Researcher: The target is a cystatin domain-containing protein from Bilateria, and the sequence may be one domain of it. Cystatins are best known as inhibitors of cysteine proteases. The binder is an 80-residue minibinder.
Target: MMCGGTSDVKSADEEIQSIVNQVKNAAEEKAGKKFDTFVAVQYKSQVVAGTNYFVKVNVGDSHIHLRVFKPLPHTGASAELSDLQKGKTVDDPIEYF
Starting binder: SNYFENLSDDEKLEELKNIIERIEERIEALGRDDETVDQLREQAEEAKEILANRSEDLEEALENIKKAAEAWEEALDALQ

Modelled complex:
Amino acid sequence: MMCGGTSDVKSADEEIQSIVNQVKNAAEEKAGKKFDTFVAVQYKSQVVAGTNYFVKVNVGDSHIHLRVFKPLPHTGASAELSDLQKGKTVDDPIEYF
Amino acid sequence: SNYFENLSDDEKLEELKNIIERIEERIEALGRDDETVDQLREQAEEAKEILANRSEDLEEALENIKKAAEAWEEALDALQ
């Protein structure tokens, strides 16, 4: 019981790209490098009190997976980077972390 | 433990389906058409999709969505 009740994988869209852009600086800090390419490719979502997004991001020479929490809209809070996995490929499946 | 936690998975699915439908009715009764309401509507729809897929982590999905529904009720109370 470790997949967390997530959605099926979906292609990233403009909304998902906007969400990962909000946490790009945090992702760079955690990864220890700047990303000249930062393009969301696919994601899964998990409905909680808000939404957890698990996003595959093309960073040019590799891929990373991000976990991003977006609070419910009435709170006014912005998305937060929860965790990051480095060293991924385009073909690595998005897994719960 | 509380009433919901003692239900079987099938009973939890049916109860959550009913709860989400009532929440959707509350959303529409607000008579608002703004981004906040749109996002709540999308959350409810995503939850129904996740429950319909009946993933191997069904018990976690049921618990997470139960808590999300409580938060949606609180959001709706604040928006009225």
Where does the binder sit?

Modeller: On a site built from three pieces of the target: the N-terminal stretch from Cys3 to Lys10, the strand and loop from Ser45 to Thr51, and the segment from Lys70 to His74. Glu15 lies at the edge. Much of this surface is small or hydrophobic, with Lys10 and Asp8 adding charge. The binder covers it with its third and fourth helices. Nothing here is measured: the structures are predicted, and a computational model judges binding changes by scoring those predicted interfaces.

Researcher: The first candidate is Gln39Tyr/Glu59Ile. Binder Gln39, on helix 3, packs against target Pro73; Glu59, on helix 4, has no steady target contact. If this variant were made, would it lose grip on the target?

Modeller: No, its predicted grip stays about the same, so the parent remains the starting design. Tyr39 now reaches target Thr51, Lys70, Leu72 and Pro73, with hydrogen bonds to Thr51 and Lys70, while Ile59 still touches nothing steadily. The contacts don't explain why so much new contact brings no predicted gain.

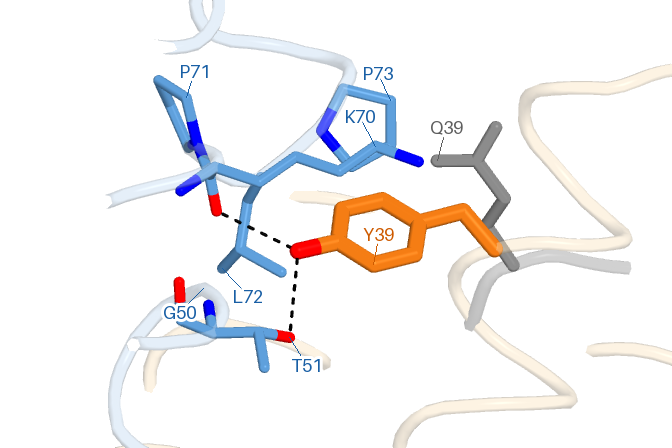
Gln39Tyr, with the old side chain in gray, the new one in orange and target residues Gly50, Thr51, Lys70, Pro71, Leu72 and Pro73 in blue. Throughout, dashed lines are the polar contacts of just the one model drawn; a bond that most other predictions lack is treated as absent in the text.

Researcher: Next is Ile65Leu. Ile65, on helix 4, packs against target Val47. Would you expect the substitution to destabilise the binder–target complex?

Modeller: Yes, the complex is predicted to be less stable, and the parent stays. Leu65 still packs on Val47, but binder Ile50 shifts its contact from target Ser7 to Gly5. The two side chains are equally greasy, so the likely issue is shape: isoleucine branches closer to the backbone than leucine does.

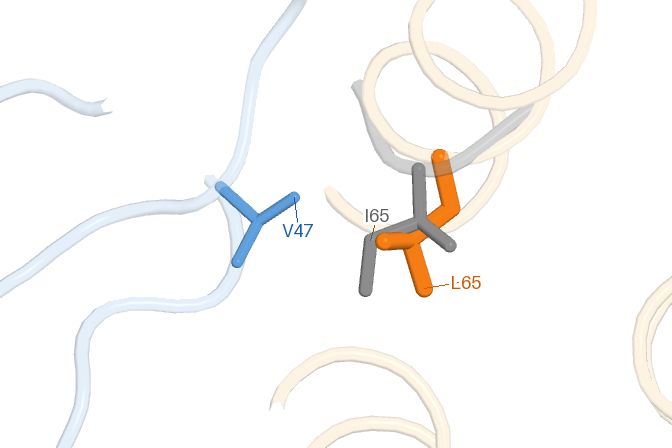
Ile65Leu beside target Val47.

Researcher: Now Thr36Leu/Leu40Lys, both on helix 3. Thr36 packs on target Pro73, and Leu40 only grazes Leu72. How should this variant be ranked against the parent in binding the target?

Modeller: Far below it, by prediction, so the parent is unchanged. The model finds no binding pose it can trust, so there are no new contacts to read. Lysine does put a charge beside a hydrophobic patch, which may hurt, but the pair can't be separated.

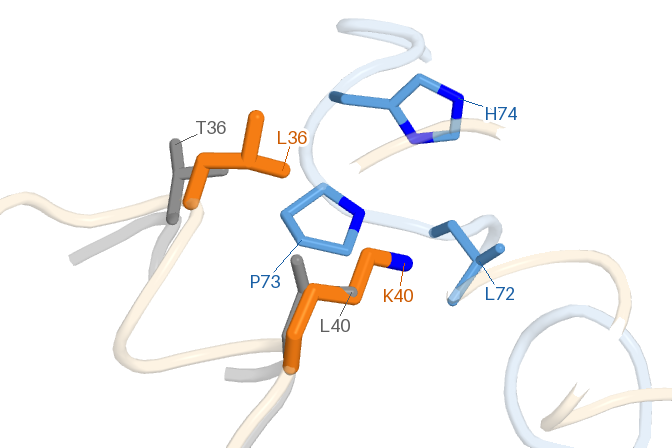
Thr36Leu/Leu40Lys laid onto the earlier design's pose, with target Leu72, Pro73 and His74.

Researcher: Take Gln43Leu/Asn64Gln. Gln43, on helix 3, hydrogen-bonds to target Thr51; Asn64, on helix 4, packs on Val48. Is the pair tolerated without loss of affinity?

Modeller: Yes, predicted affinity is about unchanged, and the parent stays. The binder settles into a different pose, where Leu43 packs on target Val47 and Gln64 has only a marginal contact with Cys3. Greasy contact may be standing in for the lost hydrogen bond, though the shifted pose blurs any one-to-one comparison.

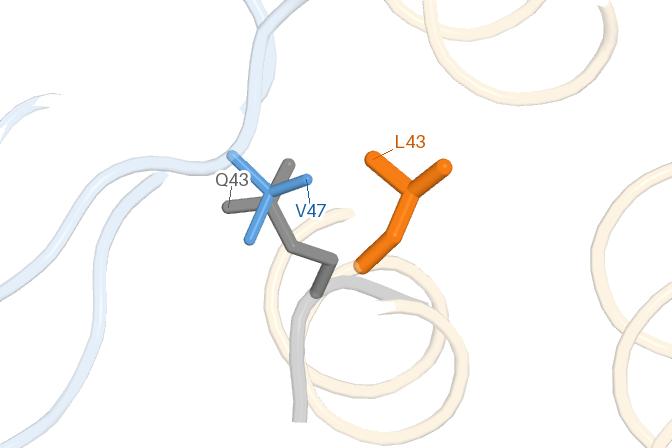
Gln43Leu near target Val47, with the old binder laid onto the new pose.

Researcher: The next candidate is Ile50Asn/Glu56Asp. Ile50, on helix 3, packs on target Ser7 and Val47; Glu56, in the loop between the helices, makes slight contact with Cys3. If it were made, would it lose grip?

Modeller: Yes, its grip is predicted to loosen, and the parent stays. Asn50 hydrogen-bonds to the backbone of target Val47 but no longer packs there, Asp56 loses its slight contact, and binder Ile65 comes away from Val47. A polar side chain is probably a poor substitute for a greasy one here, although Glu56Asp may contribute.

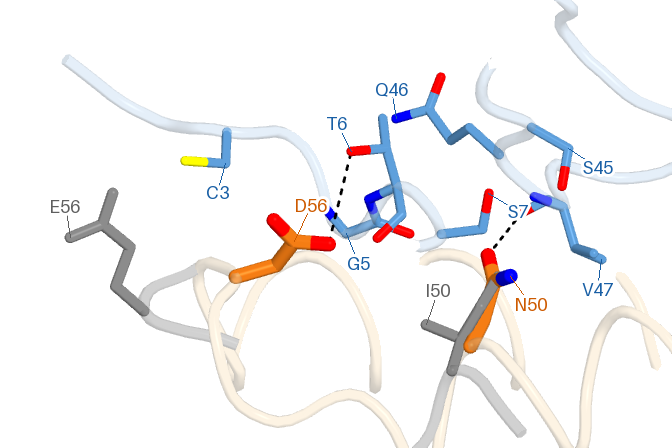
Ile50Asn/Glu56Asp with target Cys3, Gly5, Thr6, Ser7, Ser45, Gln46 and Val47.

Researcher: Then Ile50Val/Glu60Phe. Ile50 has the contacts just described, and Glu60, on helix 4, packs on target Gly4. Would you expect this to destabilise the complex?

Modeller: Yes, the complex is predicted to be less stable, so the parent is kept. Phe60 covers target Cys3 and Gly4, while Val50 touches Gly5 and gives up Ser7 and Val47. Valine is one carbon shorter, which may explain the lost reach, but the effect of Phe60 isn't isolated.

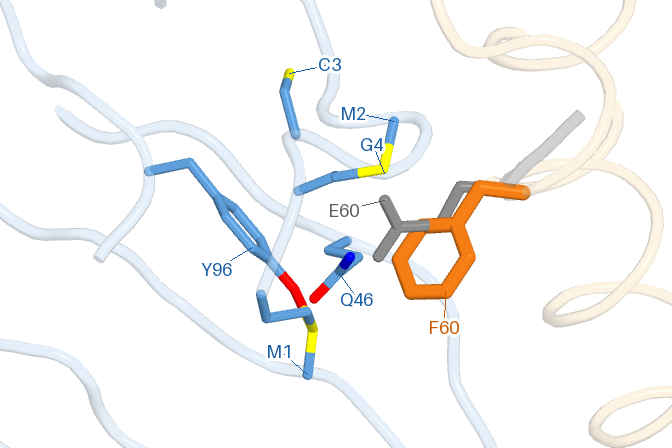
Glu60Phe with target Met1, Met2, Cys3, Gly4, Gln46 and Tyr96.

Researcher: Consider Glu46Met/Ala47Met on helix 3. Glu46 forms a salt bridge with target Lys10, hydrogen-bonds to Ser45 and packs on Val47; Ala47 also packs on Val47. How should it rank against the parent?

Modeller: Far below, by prediction, and the parent stays. The predicted pose is too uncertain to give contacts. Two long side chains in neighbouring positions may crowd the interface, but which one matters more can't be told.

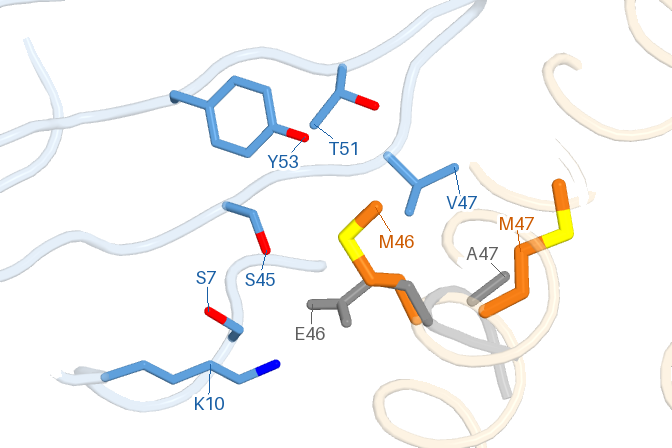
Glu46Met/Ala47Met with target Ser7, Lys10, Ser45, Val47, Thr51 and Tyr53.

Researcher: What about Gln43Lys/Ile50Leu? Gln43 hydrogen-bonds to target Thr51, and Ile50 packs on Ser7 and Val47. Is it tolerated without loss of affinity?

Modeller: No, a large loss of affinity is predicted, and the parent stays. Again no pose is reliable, so the contacts can't say why, nor which substitution is to blame.

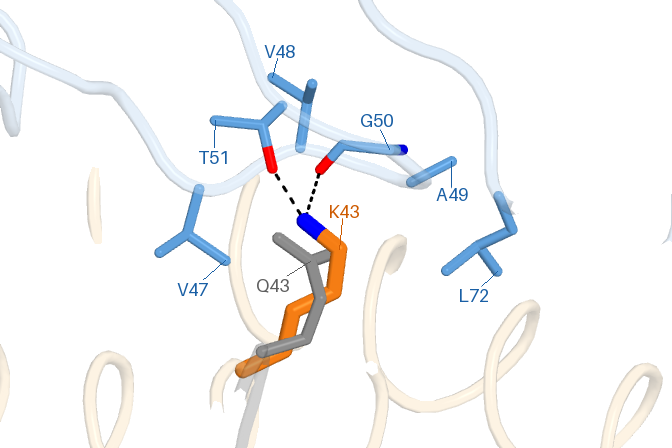
Gln43Lys with target Val47, Val48, Ala49, Gly50, Thr51 and Leu72.

Researcher: Glu60Gln comes alone. Glu60 packs on target Gly4. Would this variant lose grip?

Modeller: No, its grip is predicted to tighten, so Glu60Gln is carried forward into a new parent. Gln60 packs on target Gly4 and Gly5, though binder Asp57 loses its hydrogen bond to the backbone of Cys3. Glutamine is close to glutamate in size but uncharged, and the old charge had no partner on the target, so shedding it is the likely benefit.

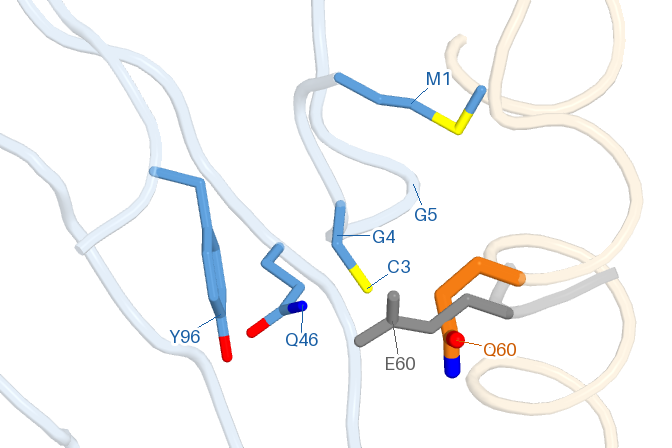
Glu60Gln with target Met1, Cys3, Gly4, Gly5, Gln46 and Tyr96.

Researcher: On that parent, Ala75Leu. Ala75, near the end of helix 4, packs on target His74. Would you expect it to destabilise the complex?

Modeller: No, predicted stability stays about the same, and the parent is unchanged. Leu75 adds target Pro73 to His74, but binder Leu40 lets go of Pro73 and Ala71 of Ala49. The gains and losses probably offset each other.

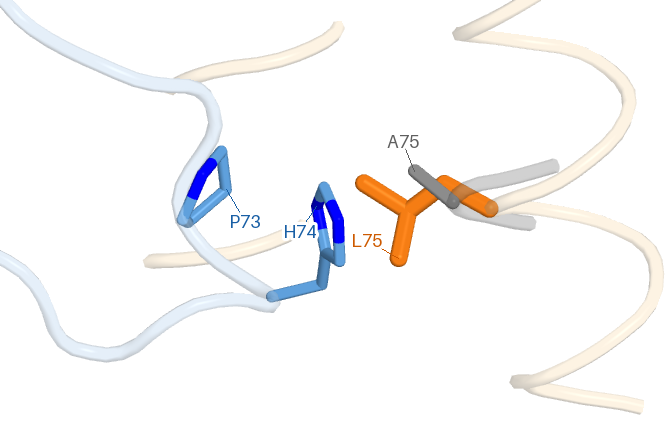
Ala75Leu with target Pro73 and His74.

Researcher: Now Asn53Arg. Asn53, at the end of helix 3, hydrogen-bonds to target Asp8. How should it rank against the parent?

Modeller: Below it, by prediction, so Asn53 stays. Arg53 forms a salt bridge with target Asp8, packs on Ser7 and hydrogen-bonds to the backbone of Thr6, yet binder Ala61 loses Gly5. The contacts don't account for the drop; one possibility is the cost of holding a long, flexible side chain still.

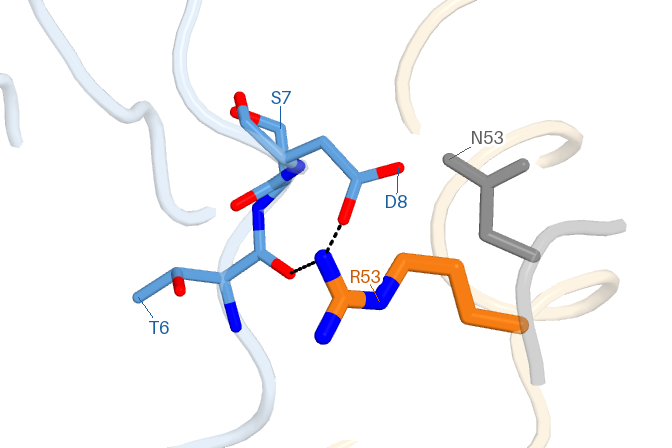
Asn53Arg with target Thr6, Ser7 and Asp8.

Researcher: Ala61Ser is next. Ala61, on helix 4, packs on target Gly5. Is it tolerated without loss of affinity?

Modeller: No, some affinity is predicted to be lost, and the parent stays. Ser61 keeps only a faint contact with Gly5, and binder Ile65 drops away from target Val47. The added hydroxyl probably sits poorly in a close-packed spot where it finds no polar partner.

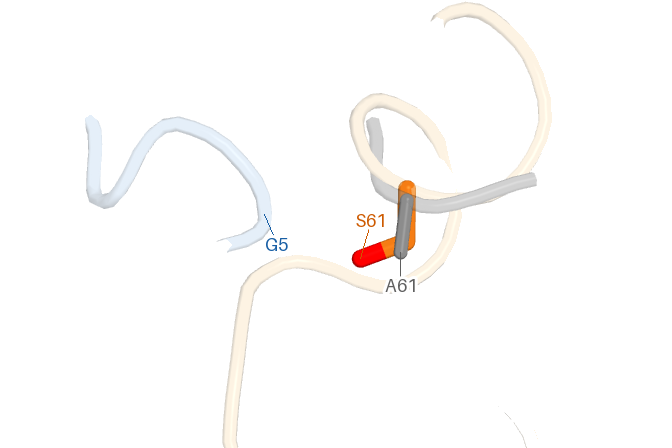
Ala61Ser beside target Gly5.

Researcher: Back to position 60, with Gln60Ser. Gln60 packs on target Gly4 and Gly5. Would this variant lose grip?

Modeller: No, its predicted grip stays about the same, and the parent keeps Gln60. Ser60 touches Gly4 alone. Serine is smaller but also uncharged, which fits the idea that neutrality matters more here than reach.

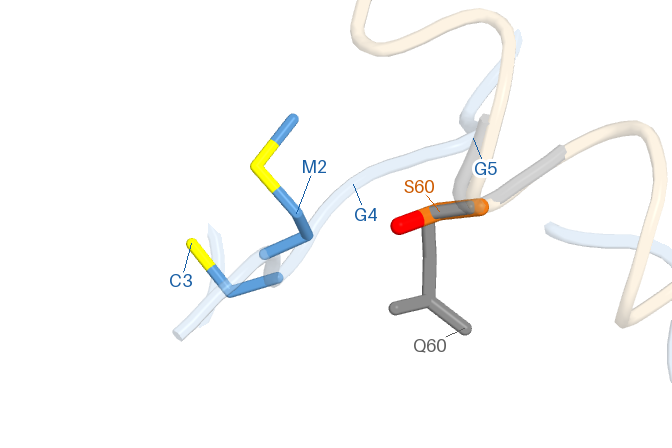
Gln60Ser with target Met2, Cys3, Gly4 and Gly5.

Researcher: Glu46Gln, then. Glu46 holds target Lys10 by a salt bridge, hydrogen-bonds to Ser45 and packs on Val47. Would you expect it to destabilise the complex?

Modeller: Yes, strongly, by prediction, and the parent stays. Gln46 makes only weak contact with target Ser45, Val47, Thr51 and Tyr53. It likely gives up the charge pairing without gaining firm packing in return.

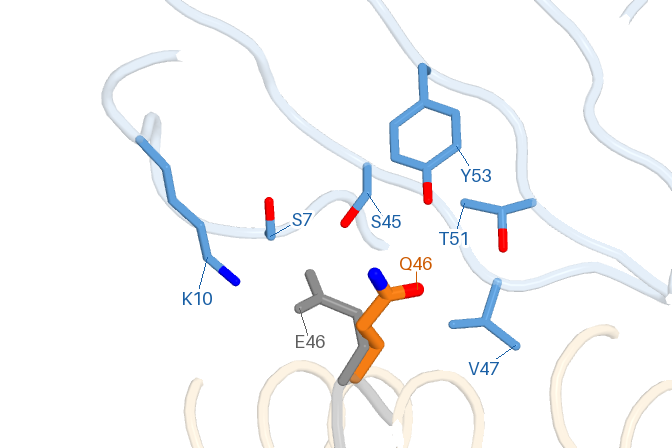
Glu46Gln with target Ser7, Lys10, Ser45, Val47, Thr51 and Tyr53.

Researcher: Next, Glu42Asp/Gln43Phe on helix 3. Glu42 sits near target Glu15, a like charge, and Gln43 hydrogen-bonds to Thr51. How should it rank against the parent?

Modeller: Below it, by prediction, so neither substitution is kept. Asp42 still faces Glu15, and Phe43 packs on target Leu72 and Pro73 but loses the bond to Thr51. The contacts don't settle the cause, and the two changes aren't separated.

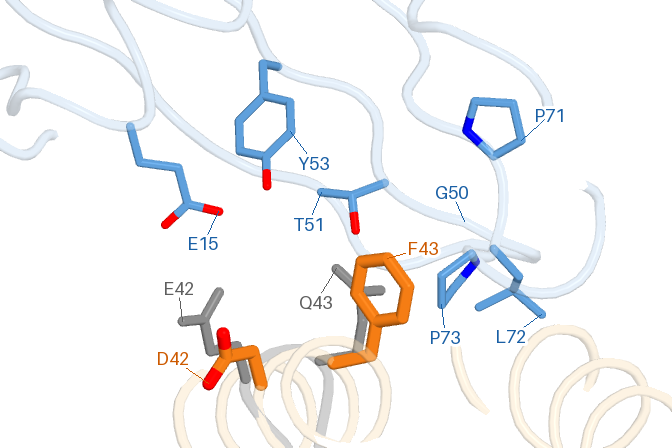
Glu42Asp/Gln43Phe with target Glu15, Gly50, Thr51, Tyr53, Pro71, Leu72 and Pro73.

Researcher: And Ala44Pro/Glu46Leu? Ala44, on helix 3, has no steady target contact; Glu46 has the contacts already given. Is the pair tolerated without loss of affinity?

Modeller: Yes, and predicted affinity even improves, so both substitutions join the parent. Leu46 packs on target Ser45 and Val47, and binder Gln43 gains Leu72; Pro44 still touches nothing. Greasy packing on Val47 may repay the lost salt bridge, but the share due to Pro44 is unknown.

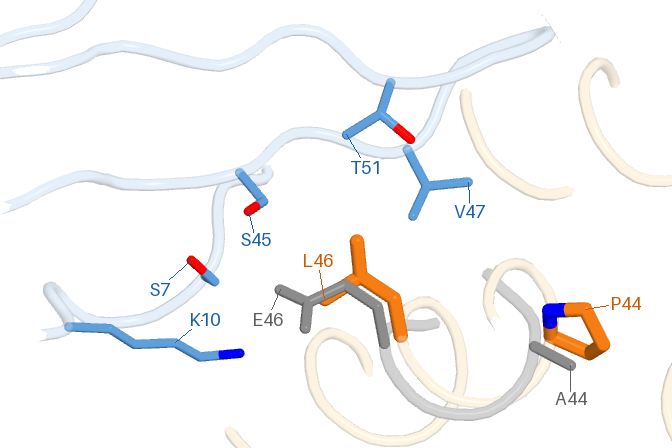
Ala44Pro/Glu46Leu with target Ser7, Lys10, Ser45, Val47 and Thr51.

Researcher: Which design stands as the best overall?

Modeller: This last one, the start plus Ala44Pro, Glu46Leu and Glu60Gln. It is predicted to bind far better than the starting design, though whether it really binds is unknown.
Final binder: SNYFENLSDDEKLEELKNIIERIEERIEALGRDDETVDQLREQPELAKEILANRSEDLEQALENIKKAAEAWEEALDALQ

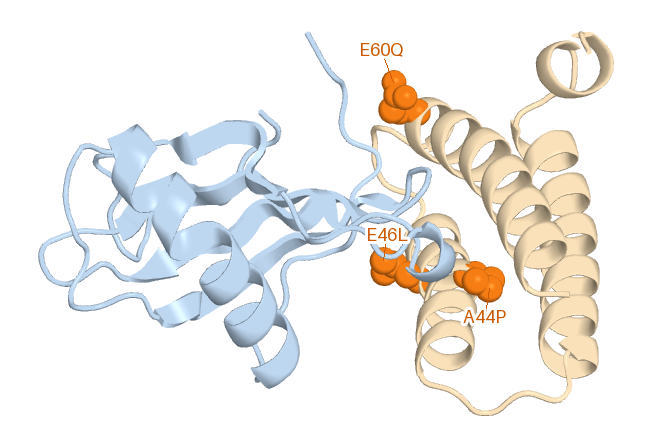
The whole final complex, target pale blue and binder pale orange, with the side chains that differ from the start as orange spheres.

Researcher: So what does this target want from a binder?

Modeller: The predictions favor a greasy centre around target Val47. Keep isoleucine at binder positions 50 and 65: leucine at 65 is predicted to weaken binding by itself, and every change at 50 does so in company with another edit. Position 46 seems to want firm packing, as leucine gives alongside Pro44; glutamine there fares badly.

Near target Gly4 and Gly5, the predictions favor a small alanine at 61 and an uncharged side chain at 60, glutamine or serine. Phenylalanine at 60 is seen only in a weaker pair. At 53, asparagine facing Asp8 is preferred to arginine.

The rim is more forgiving. Leucine at 75 is neutral, as is tyrosine at 39 alongside Ile59. At 43, glutamine is the safe choice; leucine passes in a shifted pose, while lysine and phenylalanine appear only in weaker pairs. Glu49, which pairs with target Lys10, is untested but worth keeping. Above all, avoid polar swaps in the packed centre, and don't assume that more contacts mean stronger predicted binding.